Design review of an antibody Fv against acylphosphatase

The binder covers a mostly helical surface of acylphosphatase, along with neighboring loops and a little of one strand. Aromatic side chains and prolines give part of this surface a nonpolar character, while arginines, histidines and acidic residues make the rest polar. All structures here are computer models, and the effects on binding are predicted by scoring their interfaces, not measured.

Target sequence: MRLTALVSGHVQGVGYRLFVQRYARDLGLHGYAENLSDGKVEVIAEGDEDALNRLLHWLRRGPPHARVQAVDTQYSEETGLREFHIY

Starting design: VH: QVQLQQSGPRLVRPSQTLSLTCAISGDSVSGAFVFWSWIRQSPSRGLEWLGRTYYLDKWENDYAVSVKSRITVNPDTSRNQFTLQLNSVTPEDTALYYCARWAPYGEDDDSPPKMYWGQGTLVTVSS VL: QSALTQPASVSGSPGQSITISCTGTSSNIGGSIKINWYQQHPDKAPKVLLYEVNKRPSGVSSRFSGSKSGNTASLTISGLQAEDQADYHCSSKTSSGKTVFGGGTKLTVL

Computed backbone of the complex, before any changes:
């Protein structure tokens, strides 16, 4: 399964993408986290549905200095991404 | 400095419940971003991850498939510790049991994920 | 038995290089960067030797290196020394986030 998440708030420049990468890897998920030009972070994660749902809780929490205002989500079929990268 | 101190009985009879405690100093069991785990080791099976508990908006648990029907890992925030209960033990549950702290995220770019281990408790399951 | 397969034992002479393999499946090794290696001396708890395939924690010698190809991760120890004699364990995460270990490899330094 594939989770596409668009994260809004004070989420760039606060370690958000590294935070996401570390917990996604712990959950056995593949994909990436990417800063967007509008200040949001896009997260693409693929793997087990229970792991994706737990990642979503981490996405809503964020690291200590982040302020997550919204996490807009969409689920779809996985495409076979490998590893978990930061862009 | 984080330290993990284990306690519990070293001999358990078959069909009984194995119960172990891991006391934490230098950190809080309800602290964000960390996982509290139990791992066991035997000559025949090597290292075997059993399960974990952690706090993320609520207490979460993950258990290995091999023990999922028999295991419970619980936090105890008032004593700053976490416990393992393994029901209906057999001699195949004889092992050296470790508690561990795993922290995948840290603010220091040069720091790896941190892992701290308890001293280990050899538990024998025998009549 | 173990979800990840390691050789039971490996030996080498001081100054040589040795490699310990860890073989799994596409779901736990293939495409994964969550492979860790642990070193365990007798009567001690394991310690993290390598994480994320090839990254060394502070205090781990550059003689230890890791790689991954297909469904096999490898730990290489160069310039083998007497204190390297220990058990070595690989680990990974399943797609549901559960940790699995290899069966362990006993390294003997001749």
């Amino acid at each position: 399964m594939r989770l596409t998440a668009l994260v809004s708030g004070h989420v760039q420049g606060v370690g958000y993408r590294l935070f996401v990468q570390r917990y996604a890897r712990d959950l056995g998920l593949h994909g990436y986290a990417e800063n967007l030009s509008d200040g949001k972070v896009e997260v693409i994660a693929e793997g087990d549905e229970d792991a994706l749902n737990r990642l979503l809780h981490w996405l809503r929490r964020g690291p200590p200095h982040a302020r997550v205002q919204a996490v807009d989500t969409q689920y779809s079929e996985e495409t076979g991404l490998r590893e978990f990268h930061i862009y | 400095q984080v330290q993990l101190q284990q306690s519990g009985p070293r001999l358990v009879r078959p069909s009984q419940t194995l119960s172990l405690t891991c006391a934490i100093s230098g950190d809080s069991v309800s602290g964000a971003f960390v996982f509290w785990s139990w791992i066991r080791q035997s000559p025949s099976r090597g290292l075997e991850w059993l399960g974990r508990t952690y706090y993320l908006d609520k207490w979460e648990n993950d258990y290995a498939v091999s023990v999922k029907s028999r295991i419970t890992v619980n936090p105890d925030t008032s004593r700053n510790q976490f416990t393992l209960q393994l029901n209906s033990v057999t001699p195949e549950d004889t092992a050296l049991y470790y508690c561990a702290r795993w922290a995948p995220y840290g603010e220091d770019d040069d720091s790896p994920p941190k892992m701290y281990w308890g001293q280990g408790t050899l538990v024998t399951v025998s009549s | 038995q173990s979800a990840l397969t390691q050789p039971a034992s490996v030996s080498g002479s001081p100054g040589q290089s040795i490699t310990i393999s860890c073989t799994g499946t596409s779901s736990n090794i293939g495409g994964s960067i969550k492979i860790n290696w642990y070193q365990q001396h007798p009567d001690k708890a394991p310690k993290v030797l390598l994480y994320e395939v090839n990254k060394r924690p502070s205090g781990v010698s550059s003689r230890f290196s890791g790689s991954k190809s297909g469904n096999t991760a490898s730990l290489t120890i160069s310039g083998l020394q007497a204190e390297d004699q220990a058990d070595y364990h690989c680990s990974s995460k399943t797609s549901s986030g559960k940790t699995v270990f290899g069966g362990g490899t006993k390294l003997t330094v001749l």

Numbering runs sequentially along each chain, not by an antibody scheme. In the starting design, VH lies over target Phe19, Tyr23, Trp58 and Pro63 and reaches Arg54, while VL meets the charged stretch around target Arg22, Arg25 and Asp26. Each round makes one change to the baseline, meaning the best design so far, and only improvements are carried forward.

Round 1 is VH L56V, and relative to the baseline, predicted binding deteriorates sharply. VH Leu56, in CDR-H2, rests against target His57, Trp58 and Arg61. Valine is also nonpolar, but it is shorter and branches next to the backbone, so it may fail to reach that surface. The variant cannot be placed reliably on the target, which leaves this explanation tentative.

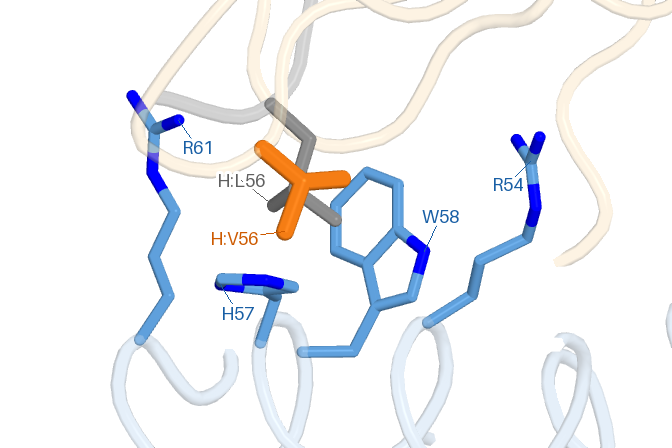
VH L56V is shown with the old side chain in gray, the new one in orange, and target Arg54, His57, Trp58 and Arg61 in blue. Dashes in these pictures mark polar contacts in a single prediction; only those that persist from model to model count as bonds in the text.

In round 2, VL I33D is computed to be favorable for binding. The isoleucine in CDR-L1 simply leans on target Arg25. Aspartate keeps that contact, adds a salt bridge to the arginine and forms a hydrogen bond with the backbone of target Phe84. These gains appear to outweigh lying against the similarly charged target Glu83. Nearby, the backbone of VL Gly31 gains a hydrogen bond to target His30. The change enters the baseline.

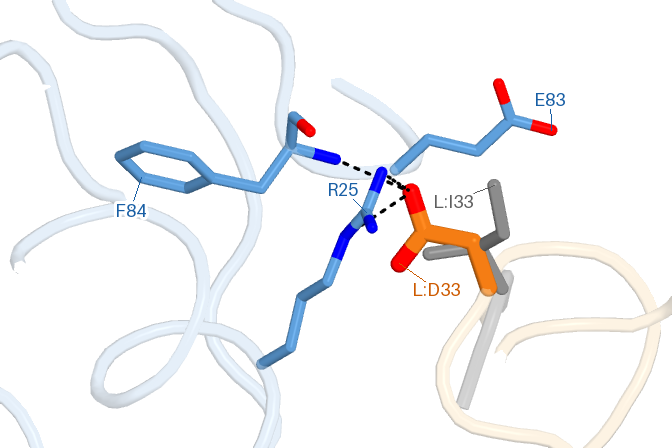
VL I33D is shown with target Arg25, Glu83 and Phe84.

For round 3, the model suggests that VH L56Y greatly hinders recognition of the target. Tyrosine puts a large ring with a polar tip where leucine meets target His57, Trp58 and Arg61, and again no trustworthy bound arrangement emerges. Since a smaller and a larger side chain both fare badly, the likely requirement is a close match to leucine's shape.

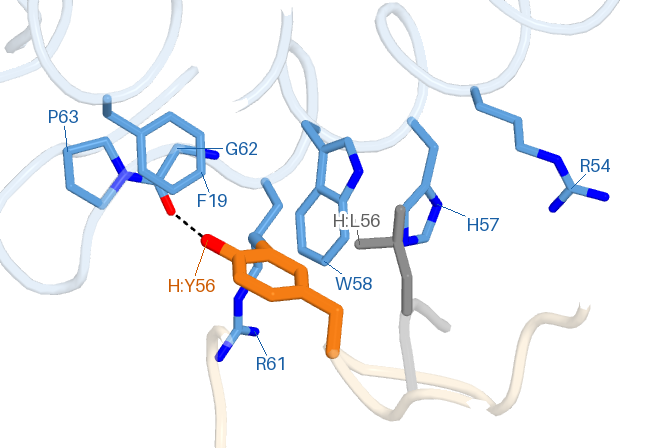
VH L56Y is shown among target residues including His57, Trp58 and Arg61.

In round 4, the model says VL G31A weakens the interface. In the baseline, this CDR-L1 glycine uses its backbone to hydrogen bond with target His30 and with the backbone of target Glu83. Alanine retains only the His30 bond. A salt bridge from VL Lys68 to target Glu83 also disappears, as does contact between VH Glu107 and target Pro64. Glycine allows backbone shapes that other residues resist, so even a methyl group may shift the loop.

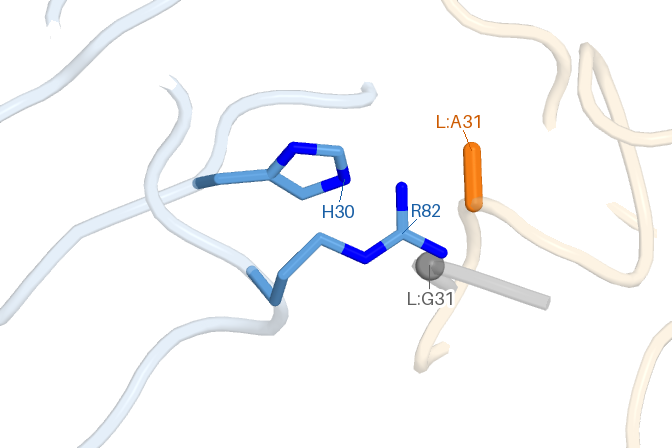
VL G31A is shown with target His30 and Arg82.

When round 5 puts VL D33S into the binder, predicted affinity falls. Serine still touches target Arg25 and trades the charge conflict with target Glu83 for a hydrogen bond. However, it gives up the salt bridge to Arg25 and the bond to the target Phe84 backbone, and VL Gly31 loses its backbone link to Glu83. The carboxylate therefore seems to contribute more than its repulsion costs.

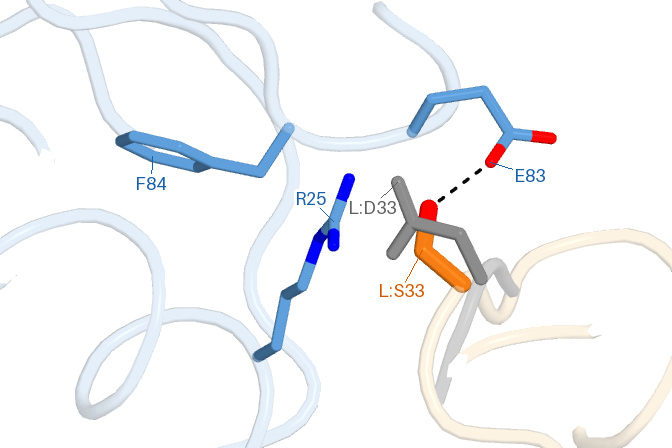
VL D33S is shown with target Arg25, Glu83 and Phe84.

Following VL G31S in round 6, modelled binding is reduced. As with alanine, the backbone bond to target His30 survives, while target Glu83 loses both its backbone bond to this position and its salt bridge to VL Lys68. The serine hydroxyl finds no target partner in return. The same losses with a polar and a nonpolar replacement suggest that the difficulty lies in having a side chain here at all.

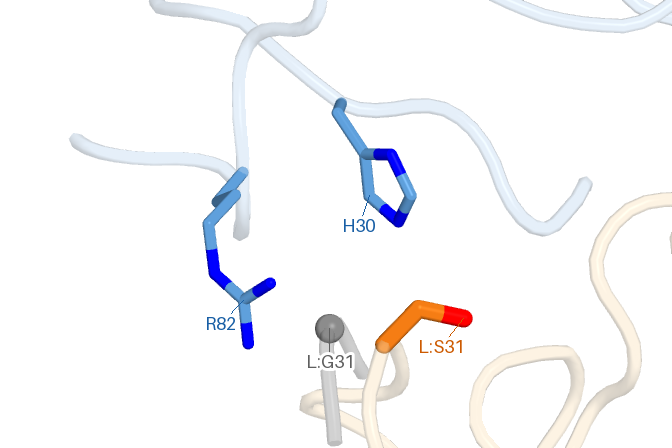
VL G31S is shown with target His30 and Arg82.

Round 7 is VH E60F, and against the baseline, predicted binding improves. The CDR-H2 glutamate only grazes target Arg54, forming no salt bridge despite the opposite charge. Phenylalanine lies against both Arg54 and target His57, whose flat side-chain groups are good partners for an aromatic ring. That packing probably more than offsets the loss of a hydrogen bond from the VH Asn61 backbone to Arg54 and of the contact between VH Glu107 and target Pro64. The change is carried forward alongside VL I33D.

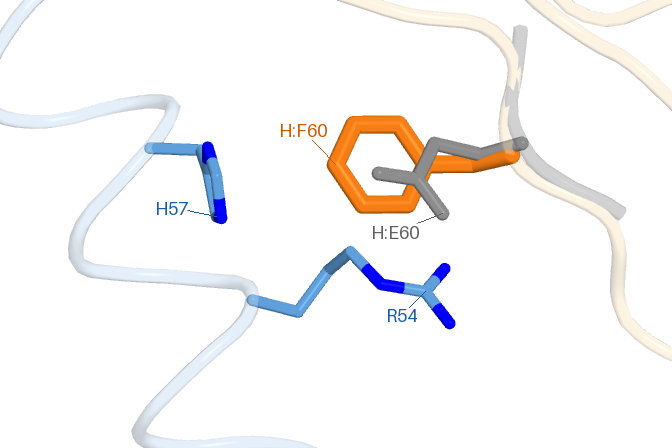
VH E60F is shown with target Arg54 and His57.

In round 8, VH F60L is predicted to be unfavorable. Leucine stays against target Arg54 but no longer engages target His57, and the return of the VH Asn61 backbone bond does not make up the difference. Nonpolar character alone seems insufficient, and the ring's reach or flatness may be what counts.

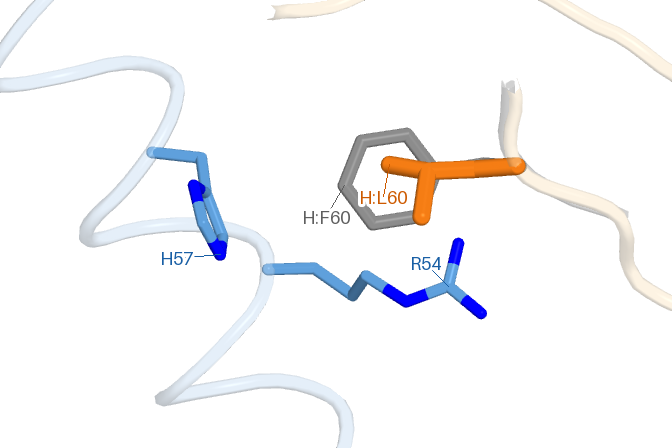
VH F60L is shown with target Arg54 and His57.

For round 9, the model suggests that VH S111E has little effect on recognition. The CDR-H3 serine hydrogen bonds to target Arg22 through its backbone. Glutamate loses that bond and only skims the arginine, while VH Pro104 gains contact with target Asp26. These shifts may roughly cancel, and the baseline keeps serine. Placing an acid near an arginine does not guarantee a salt bridge.

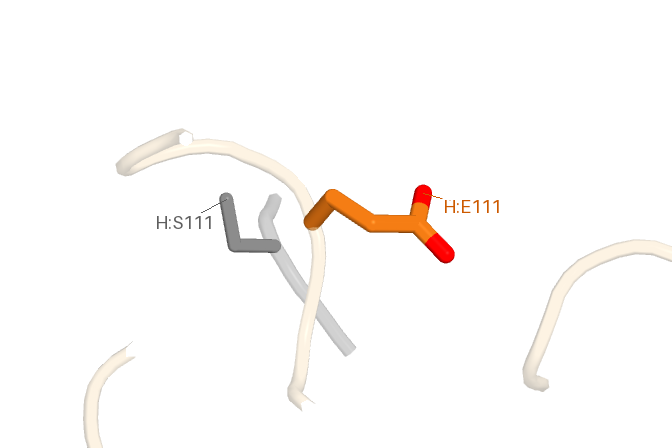
VH S111E is shown with no target residue close enough to be drawn.

In round 10, the model says VL K34N strengthens the interface. In the baseline, this CDR-L1 lysine runs alongside target Arg25 and forms a salt bridge with target Asp26. Asparagine gives up the bridge but stays against Arg25 and hydrogen bonds to its backbone. A short, neutral amide plausibly sits more comfortably beside the arginine, and Asp26 already has positive partners in VH Arg52 and VL Lys93. The change joins the baseline.

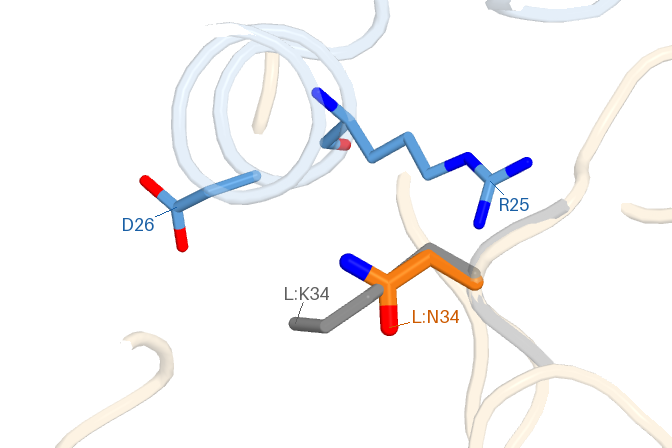
VL K34N is shown with target Arg25 and Asp26.

When round 11 puts VH F33M into the binder, expected affinity holds about level. The CDR-H1 phenylalanine covers target Phe19, Arg61, Pro63 and Pro64. Methionine keeps Phe19 and Pro64, exchanges the others for target Trp58, and preserves the backbone hydrogen bond to target Tyr23. This broad patch apparently accepts more than one nonpolar shape. Phenylalanine stays.

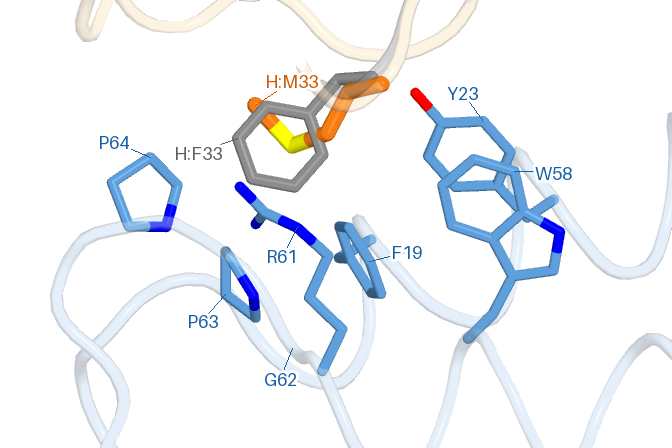
VH F33M is shown among target residues including Phe19, Tyr23, Trp58, Pro63 and Pro64.

Following VH R52K in round 12, computed binding is essentially unaltered. Either side chain at this CDR-H2 position forms the salt bridge to target Asp26. Lysine eases the charge conflict with target Arg54, which regains its bond to the VH Asn61 backbone but loses its contact with VH Phe60 and its salt bridge to VH Asp62. The exchange looks even, and arginine is retained.

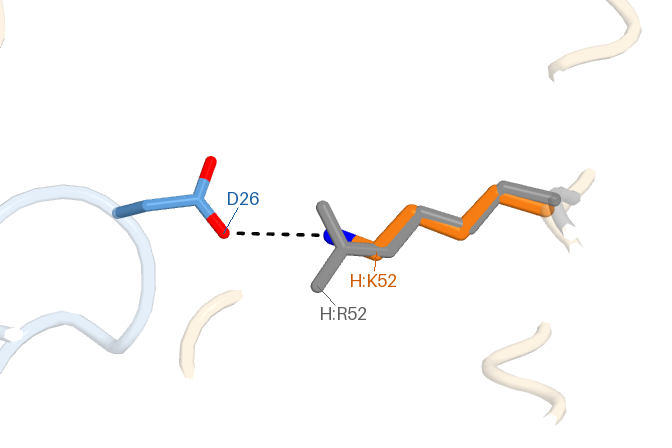
VH R52K is shown with target Asp26.

Round 13 is VH F35R, and relative to the baseline, predicted binding deteriorates severely. This CDR-H1 phenylalanine nestles among target Tyr23, Asp26 and Trp58. Arginine keeps Tyr23 and makes a salt bridge to Asp26 but loses Trp58, while VH Phe33 trades target Pro63 for packing against Tyr23 and Trp58. The new ion pair probably cannot repay the cost of putting a charge in an aromatic cluster, especially with other positive groups already around Asp26.

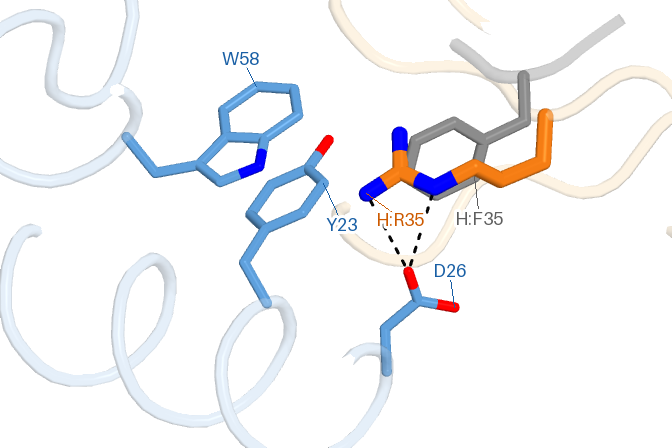
VH F35R is shown with target Tyr23, Asp26 and Trp58.

In round 14, VH A32Y has no clear predicted effect on binding. The CDR-H1 alanine hardly reaches target Arg61, whereas tyrosine settles against it. The contacts do not explain why the added packing brings no benefit. Alanine remains in the baseline.

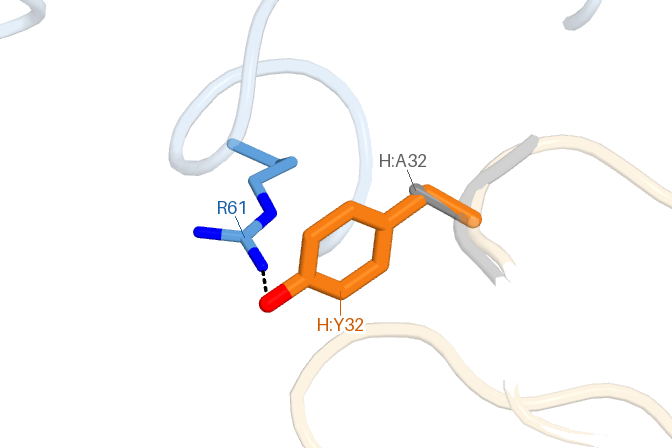
VH A32Y is shown with target Arg61.

For round 15, the model suggests that VH F60S hinders recognition. Serine makes only glancing contact with target Arg54 and none with target His57, which also loses its packing against VH Asp57. As with leucine, the VH Asn61 backbone bond returns without compensating, which supports the inference that position 60 benefits from a ring spanning both target residues.

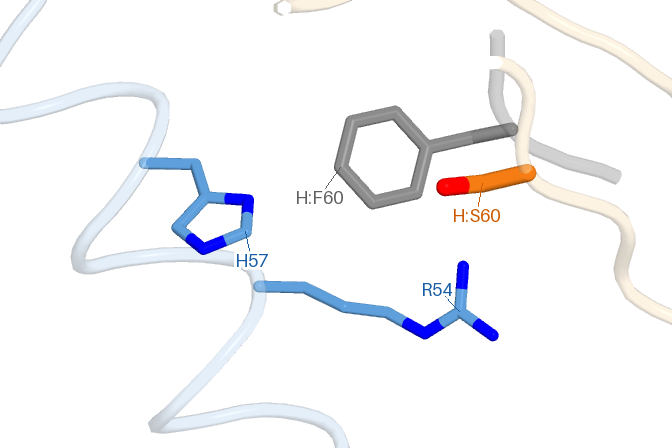
VH F60S is shown with target Arg54 and His57.

In round 16, the model says VH N61I leaves the interface about as strong as before. Both asparagine and isoleucine at this CDR-H2 position are at the very limit of contact with target Arg54, so the side chain probably has little to gain or lose. The change is not carried forward.

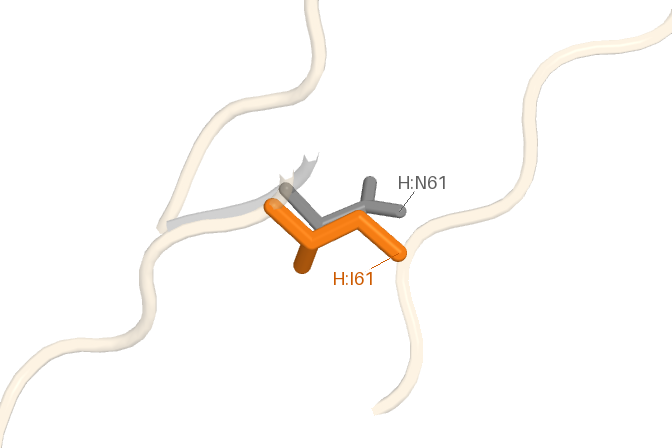
VH N61I is shown with no target residue near enough to be drawn.

The best design of the series combines VH E60F with VL I33D and K34N. Its predicted binding is far better than that of the starting design, and its interface is modelled with confidence.

Final design: VH: QVQLQQSGPRLVRPSQTLSLTCAISGDSVSGAFVFWSWIRQSPSRGLEWLGRTYYLDKWFNDYAVSVKSRITVNPDTSRNQFTLQLNSVTPEDTALYYCARWAPYGEDDDSPPKMYWGQGTLVTVSS VL: QSALTQPASVSGSPGQSITISCTGTSSNIGGSDNINWYQQHPDKAPKVLLYEVNKRPSGVSSRFSGSKSGNTASLTISGLQAEDQADYHCSSKTSSGKTVFGGGTKLTVL

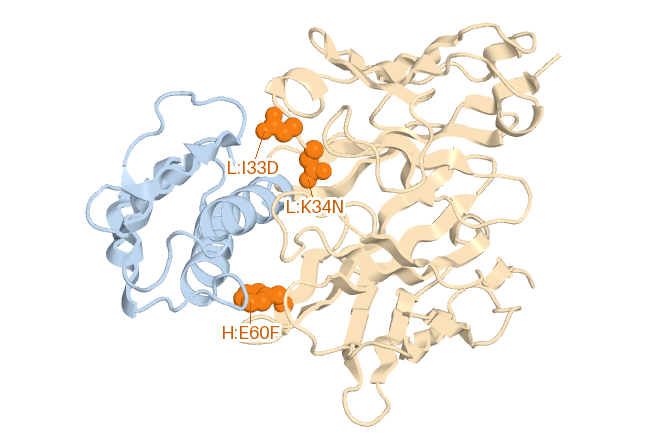
The whole final complex is shown with the target in pale blue, the binder in pale orange and the side chains that differ from the start as orange spheres.

On the VH side, the predictions favor well-fitted nonpolar side chains: Phe35 against target Tyr23 and Trp58, Leu56 against target His57, Trp58 and Arg61, and Phe60 across target Arg54 and His57. VH position 33 accepts phenylalanine or methionine, and position 52 can pair with target Asp26 through arginine or lysine. The changes tried at VH positions 32, 61 and 111 make little difference. VH Tyr105 also covers the nonpolar patch, though no round tests it.

On the VL side, they favor short polar side chains around target Arg25, with Asp33 meeting its charge and Asn34 bonding to its backbone, together with glycine at position 31. VL Glu52 and Lys93 supply further salt bridges that remain untested. Above all, the predictions argue against valine or tyrosine in place of VH Leu56 and against arginine in place of VH Phe35. Shrinking VH Phe60, removing the charge of VL Asp33 or adding a side chain to VL Gly31 carries a smaller but clear predicted cost.